Interviewer: The target is a DUF2188 domain-containing protein from Hyphomicrobiales.

Target sequence: MVTVQSGRHTYYVVQSFSLADGGYVMDKPIEARSEEAALAAARRLAVTKAVTLAFSRAGDPATGEFDGAVLIFSNGELPEELAGALGV

Starting minibinder: LSALEQLVALRDDFKKKAKENGLDKYKKKALKALIKKLKKVVKKAKKEFKKASKKDRKKLKSKYALYFFEFQSDIAIIGVDSDITFVFNFN

Predicted structure:
């Protein structure tokens, strides 16, 4: 876990989705220390998860100002609602 | 649960987390900033869903699912666990 620091930084997040009753459930997202760490974690999760994403968020946690998510990795068929929004 | 109901639940969860003991000063400040943004997003979502036609509801679901997705990533970056998740139903 990275502590909150002032100023703008690029953060890397891994988000997986599990199958559940009648659909997908978003799992708890995981922050990674680097793009490579996010890719490695995402590839591992993709073995067992219905959908796995890795993405970056450039922003400032102290102000809550973040740019839109930038997709780095995608495996599996995203829910329709997110597929259009994320360009997958 | 509807997309709007899930977004409202997320807002309430963030507020709950902000009140919990053990948050350091910097995490609390960051979470309060997220709560301020999320409150505005919920207010906007309520107005849009109230006025929406059937076709517009699909677009709104996608728009606010993306907001939920991004807020979940934001709270994870801050280092606070959210207890609320988004459920996507099969058609």
């Amino acid at each position: 876990m990275v502590t909150v620091q002032s100023g703008r930084h690029t953060y890397y997040v891994v988000q997986s989705f599990s199958l559940a009753d009648g659909g997908y459930v978003m799992d708890k997202p995981i922050e990674a220390r680097s793009e490579e760490a996010a890719l490695a974690a995402a590839r591992r999760l993709a073995v067992t998860k219905a959908v796995t994403l890795a993405f970056s968020r450039a922003g400032d946690p102290a102000t809550g100002e973040f740019d839109g998510a930038v997709l780095i990795f995608s495996n599996g068929e995203l829910p329709e609602e997110l597929a259009g929004a994320l360009g997958v | 649960l509807s997309a709007l109901e899930q977004l409202v639940a997320l807002r309430d969860d963030f507020k709950k987390k902000a009140k919990e003991n053990g948050l350091d000063k910097y995490k609390k400040k960051a979470l309060k900033a997220l709560i301020k943004k999320l409150k505005k997003v919920v207010k906007k979502a309520k107005k849009e869903f109230k006025k929406a036609s059937k076709k517009d509801r699909k677009k709104l679901k996608s728009k606010y699912a993306l907001y939920f997705f991004e807020f979940q990533s934001d709270i994870a970056i801050i280092g606070v666990d959210s207890d609320i998740t988004f459920v996507f139903n099969f058609n």

Designer: All structures and binding changes here are computed predictions, not laboratory measurements.

Interviewer: If the binder carries F69L, S73D and I78F, does predicted binding get stronger?

Designer: No, it is predicted to weaken sharply. Originally, binder Phe69 sits against target Leu53, Phe55 and Leu82, Ser73 hydrogen-bonds to target Arg57, and Ile78 touches target Val4. The mutant cannot be placed reliably, so contacts cannot identify the cause. The starting design remains the template, which changes only when a mutant beats it.

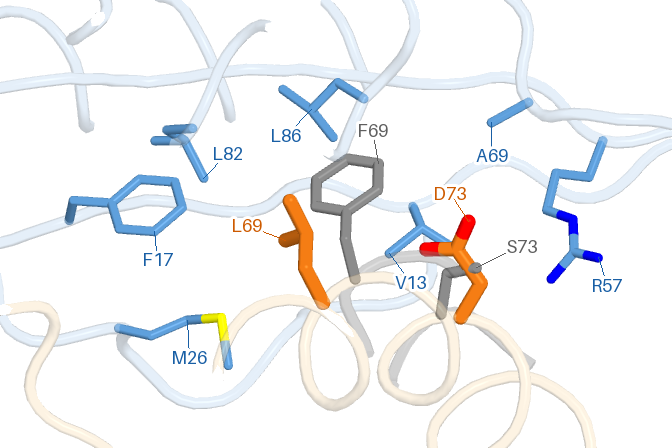
F69L and S73D near target Val13, Arg57 and Leu82, with old side chains gray, new ones orange and target residues blue. Throughout, dashed lines are the polar contacts of just the one model drawn; only those that persist from model to model count as bonds in the text.

Interviewer: Does the mutant with F69V and N89D enhance predicted binding?

Designer: No, predicted binding is essentially unaltered. Binder Val69, on helix 3, keeps target Phe55 and Leu82 and trades its other partners for Met26. Binder position 89 hardly engages the target either way. Apparently position 69 can manage without a ring.

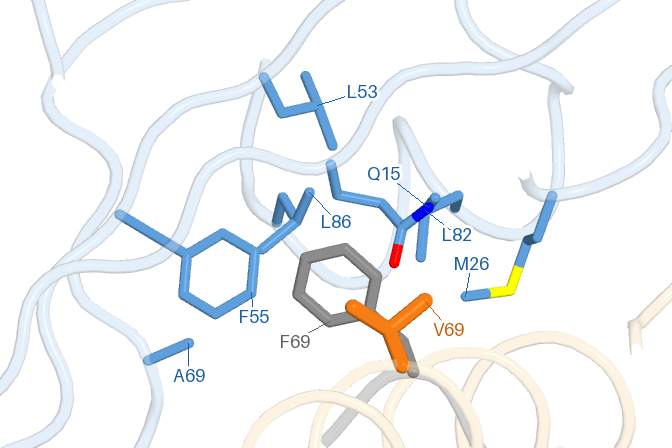
F69V among target Met26, Leu53, Phe55 and Leu82.

Interviewer: Describe the change in predicted affinity from E70S, T85L and F88Y.

Designer: Predicted affinity falls steeply. Binder Ser70 loses glutamate's packing against target Arg57, and Leu85 loses threonine's hydrogen bond to the target's Met26 backbone. On the binder's strand, Tyr88 keeps its backbone pairing but leaves target Phe17, Met26 and Glu81. Any of these losses could matter.

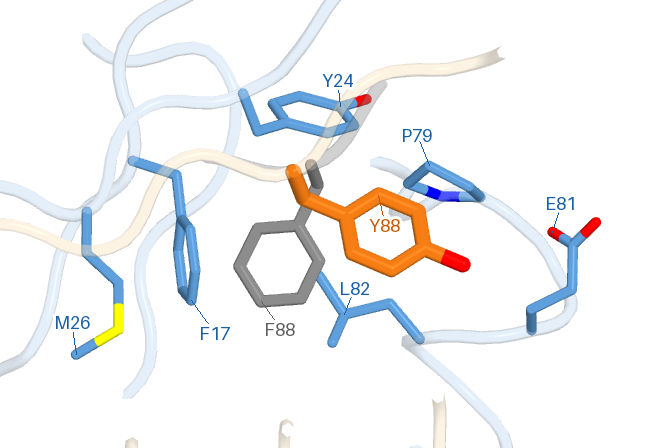
F88Y with target Phe17, Tyr24, Met26 and Leu82.

Interviewer: Do S62D and I78G improve or worsen predicted binding?

Designer: They worsen it in the prediction. Binder Ser62 hydrogen-bonds to the backbone of target Glu81; aspartate loses that bond and puts two acids together. Binder Gly78 gives up target Val4 and may also loosen helix 3.

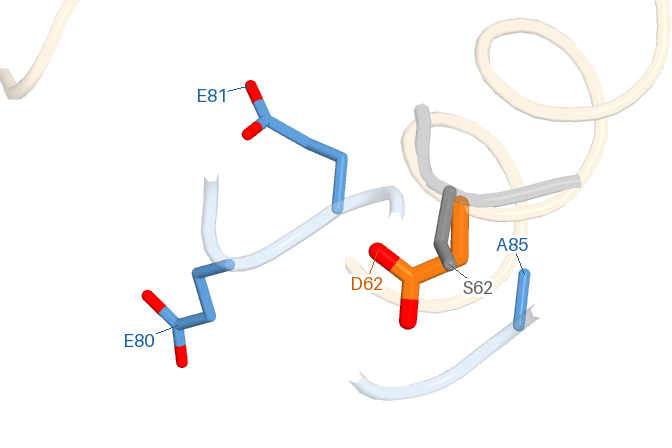
S62D beside target Glu80, Glu81 and Ala85.

Interviewer: With Q72R, would binding be expected to get stronger?

Designer: Yes, it is expected to strengthen. On helix 3, binder Gln72 touches target Met26, while the longer arginine also reaches Pro29. Three hydrogen bonds disappear elsewhere, but binder Lys37, Glu70 and Asp83 gain salt bridges to target Glu65, Arg57 and Lys28, respectively, so the benefit may be partly indirect. This becomes the template.

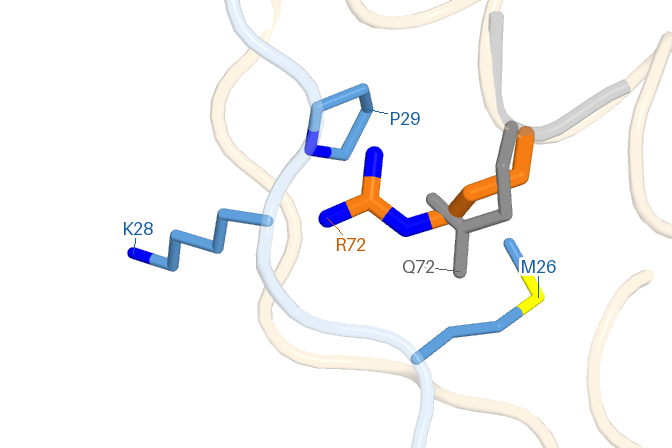
Q72R beside target Met26, Lys28 and Pro29.

Interviewer: Does combining A30N, K37R and I78F enhance modelled binding?

Designer: No, it reduces modelled binding. Binder Asn30 and Phe78 both settle against target Pro61, but on helix 2, Arg37 loses lysine's salt bridge to target Glu65. Keeping a charge does not guarantee keeping its partner.

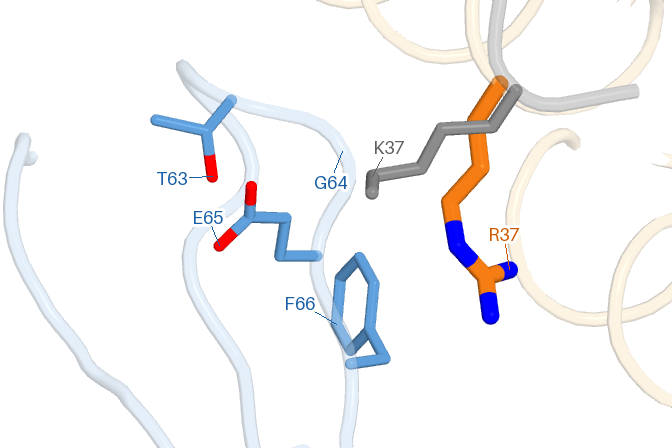
K37R near target Gly64, Glu65 and Phe66.

Interviewer: How does predicted affinity change with A76N?

Designer: Predicted affinity falls. Binder Ala76, on helix 3, only grazes target Pro29, whereas asparagine rests against it. That added contact doesn't explain the decline.

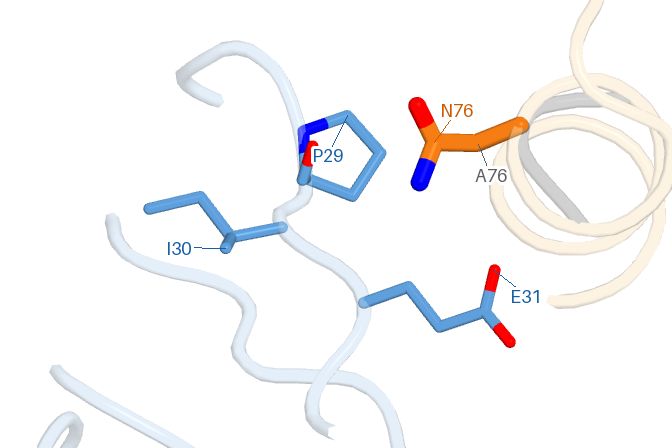
A76N near target Pro29, Ile30 and Glu31.

Interviewer: Are A30Y, A65R and I78F predicted to improve or worsen binding?

Designer: They worsen predicted binding greatly. Binder Tyr30 and Phe78 both meet target Pro61, and Arg65 adds a salt bridge to target Glu81. However, binder Lys37, Ser62 and Arg72 each lose a contact. Perhaps the added bulk disturbs the surrounding fit.

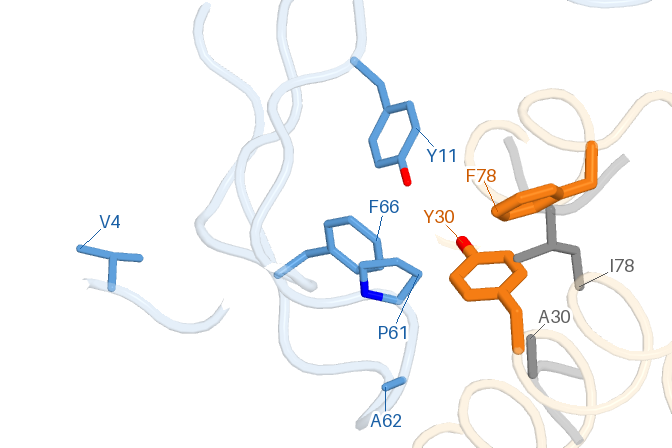
A30Y and I78F around target Val4, Pro61 and Phe66.

Interviewer: If the binder carries E70I, does predicted binding strengthen?

Designer: No, it is predicted to weaken greatly. Binder Glu70, on helix 3, forms a salt bridge with target Arg57 and hydrogen-bonds to the target's Ala69 backbone. Isoleucine can do neither, which probably explains the cost.

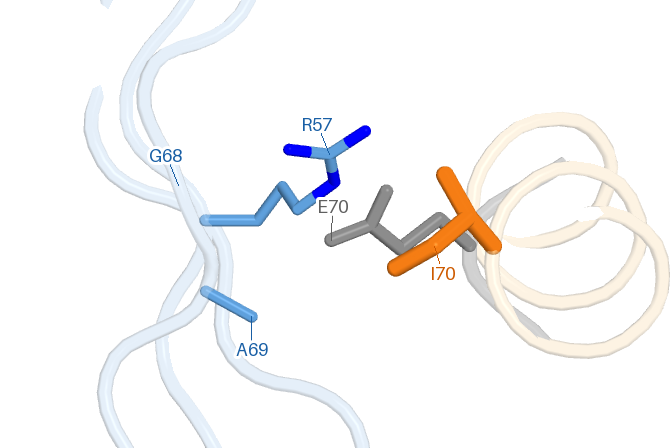
E70I beside target Arg57, Gly68 and Ala69.

Interviewer: Does the mutant with E70Q, F86Y and F88D enhance computed binding?

Designer: No, computed binding is reduced. Binder Gln70 replaces the salt bridge to target Arg57 with a hydrogen bond. Binder Tyr86 and Asp88 lose their backbone pairing with target Met26 and Tyr24, and aspartate also gives up phenylalanine's broad packing. A loosened strand is one plausible cause.

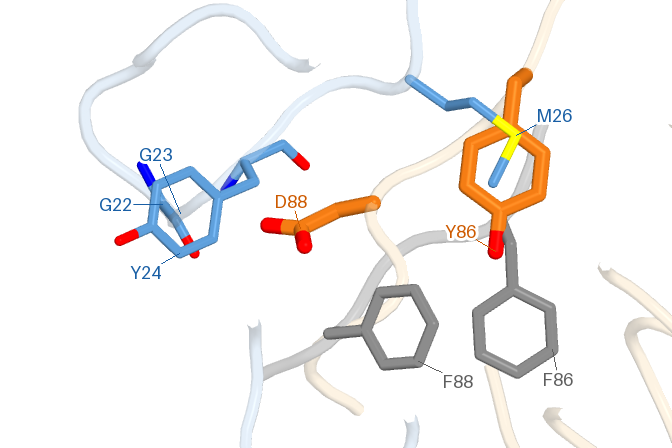
F88D and F86Y near target Tyr24 and Met26, with the old binder overlaid on the new pose.

Interviewer: What happens to predicted affinity with K61H, F69L and V87F?

Designer: Predicted affinity rises. Binder His61 rests against target Glu81, which lysine only brushes. Binder Leu69 keeps target Phe55 and Leu82 but loses Gln15 and Leu53. On the strand, binder Phe87 covers target Ala20, Gly22, Gly23 and Val25, where valine makes little contact. Glycines may leave room for a flat ring, though no mutation can be credited alone. All three enter the template.

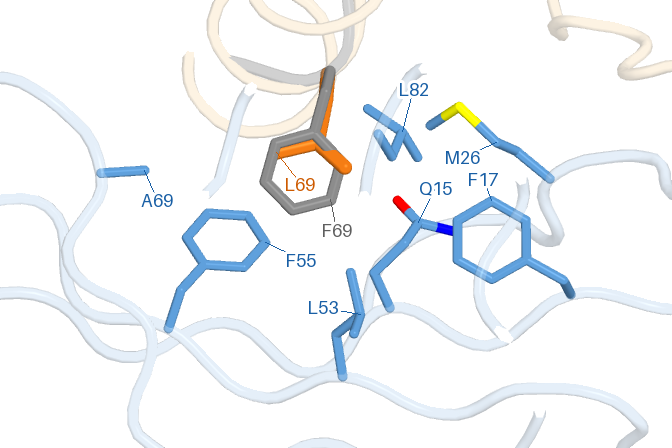
F69L among target Gln15, Leu53, Phe55 and Leu82.

Interviewer: Do L34K and F86D improve or worsen modelled binding?

Designer: They worsen modelled binding. Binder Leu34 makes little contact; lysine hydrogen-bonds to the target's Gly64 backbone but approaches positively charged target Arg57. Binder Asp86 loses both packing and backbone pairing with target Met26. Repulsion and a looser strand could both contribute.

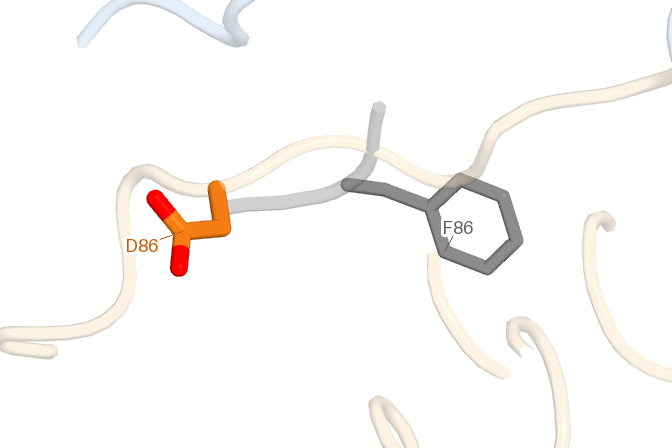
F86D, with the old binder overlaid on the new pose.

Interviewer: Would K37R, H61R and N89D make predicted binding stronger?

Designer: No, predicted binding weakens instead. Binder Arg61 gains a salt bridge to target Glu81, and binder position 89 stays peripheral. But binder Arg37 again loses target Glu65, and here it approaches target Arg57, where like charges may repel.

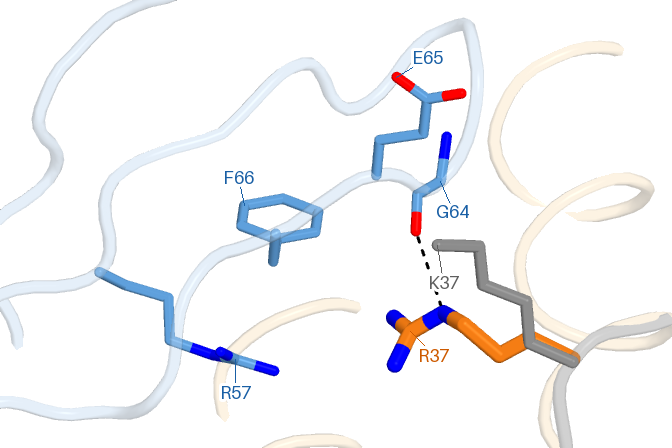
K37R near target Arg57, Gly64 and Glu65.

Interviewer: Does R72Q enhance predicted binding?

Designer: No, it reduces predicted binding. Binder Gln72 keeps target Met26 but loses Pro29, and the salt bridges from binder Lys37 and Glu70 disappear. This reversal supports arginine's value in a second template.

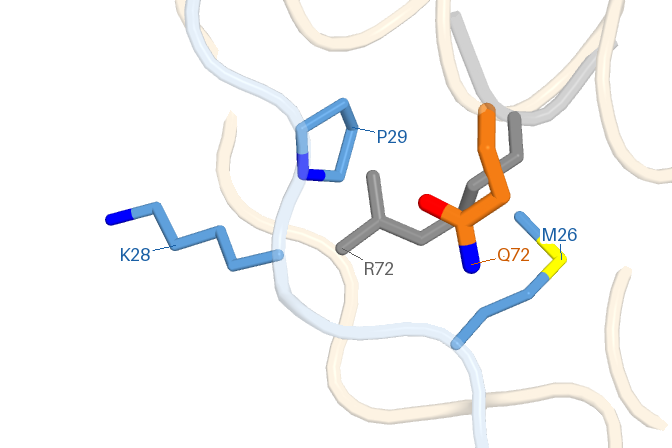
R72Q beside target Met26, Lys28 and Pro29.

Interviewer: Describe how predicted affinity responds to L66N, F86E and F90D.

Designer: Predicted affinity drops. Binder Asn66 trades packing against target Leu86 for a hydrogen bond to its backbone. Binder Glu86 loses its pairing with target Met26, and Asp90 leaves target Leu19 and Gly22 through Tyr24. Acids seem poor replacements for these rings.

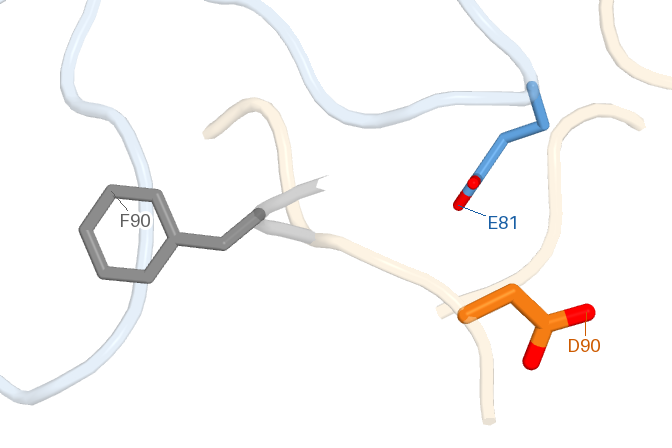
F90D near target Glu81, with the old binder overlaid on the new pose.

Interviewer: Can you tell me whether L66R improves or worsens predicted binding?

Designer: Neither; the prediction looks neutral. On helix 3, binder Arg66 keeps leucine's contacts with target Ala85 and Leu86, probably through its hydrocarbon stem. New hydrogen bonds to the target's Ala69 and Ala85 backbones bring no clear benefit, so leucine stays.

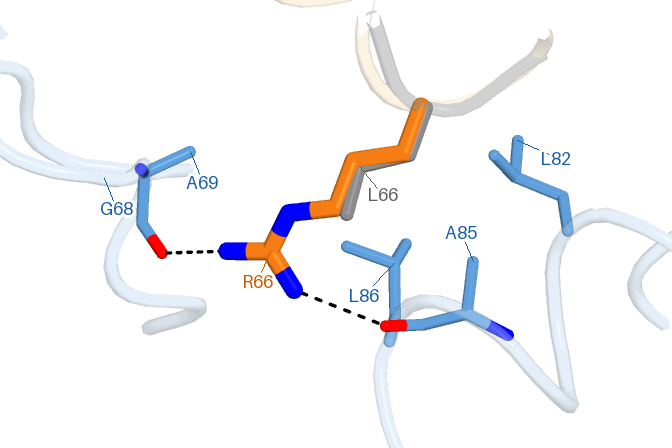
L66R near target Ala69, Ala85 and Leu86.

Interviewer: If this template carries E70I, is binding expected to strengthen?

Designer: No, it is expected to weaken. Binder Ile70 now reaches target Phe55, but that apparently cannot replace glutamate's polar bonds to target Arg57 and Ala69.

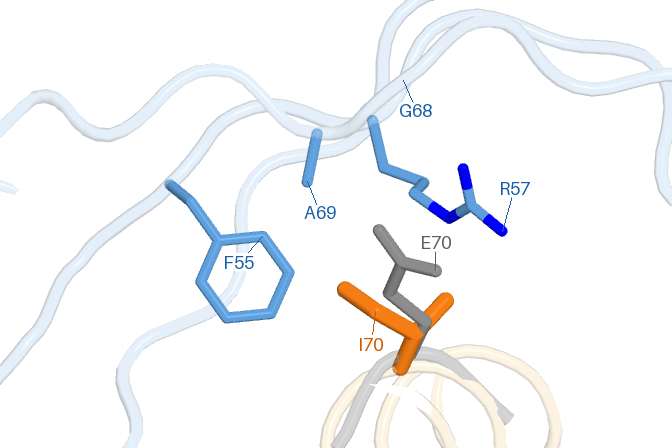
E70I near target Phe55, Arg57 and Ala69.

Interviewer: Does pairing A30E with A76N enhance predicted binding?

Designer: Yes, it enhances predicted binding. Binder Glu30, on helix 2, meets target Pro61, and Asn76 meets target Pro29, where the alanines make only glancing contact. Binder Asn91 also gains contacts with target Leu78 and Pro79. A76N alone is unfavorable in an earlier template, so the difference could come from A30E or the changed background. Both mutations are kept.

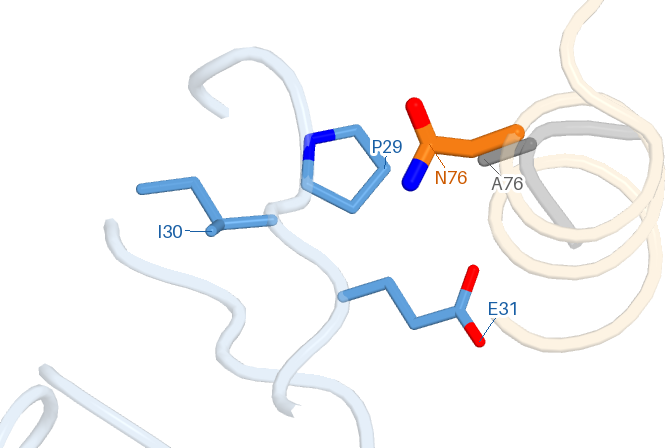
A76N beside target Pro29, Ile30 and Glu31.

Interviewer: Which design comes out best?

Designer: The one carrying A30E, K61H, F69L, Q72R, A76N and V87F. Its predicted binding is far better than the starting design's, and its interface is modelled with confidence.

Its sequence: LSALEQLVALRDDFKKKAKENGLDKYKKKELKALIKKLKKVVKKAKKEFKKASKKDRKKLHSKYALYFLEFRSDINIIGVDSDITFFFNFN

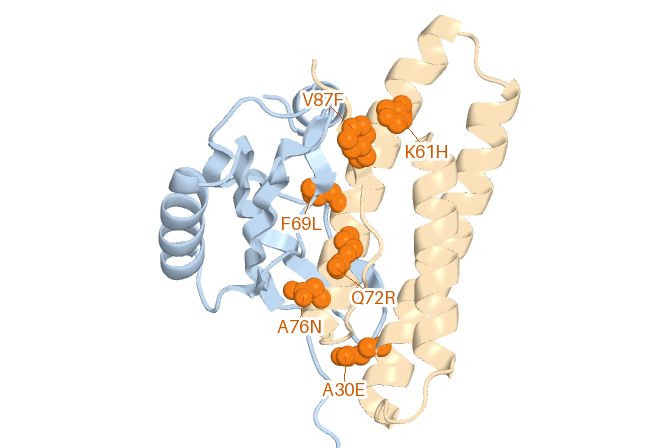
The final complex, with the target pale blue, the binder pale orange and mutated side chains as orange spheres.

Interviewer: What does this target want from a binder?

Designer: The predictions favor a helix combining charged and nonpolar contacts, plus a strand paired with the target's backbone. Single mutations give the clearest support to binder Glu70, facing target Arg57, and binder Arg72, lying across target Met26 and Pro29. Binder position 69 appears to accept smaller hydrophobic residues against target Phe55 and Leu82, while binder position 66 takes leucine or arginine.

Combined mutations give less certain guidance. Along and beside the binder's strand, they favor Thr85 for its hydrogen bond and phenylalanines at 86, 87, 88 and 90 for packing. They also favor binder Lys37 opposite target Glu65, and binder Ser62 beside target Glu81.

The predictions argue against isoleucine at binder position 70 and, more tentatively, acids at 86, 88 or 90, arginine at 37, and phenylalanine or glycine at 78. Extra contacts alone are no guarantee of better predicted binding, especially when existing salt bridges or backbone pairing are lost.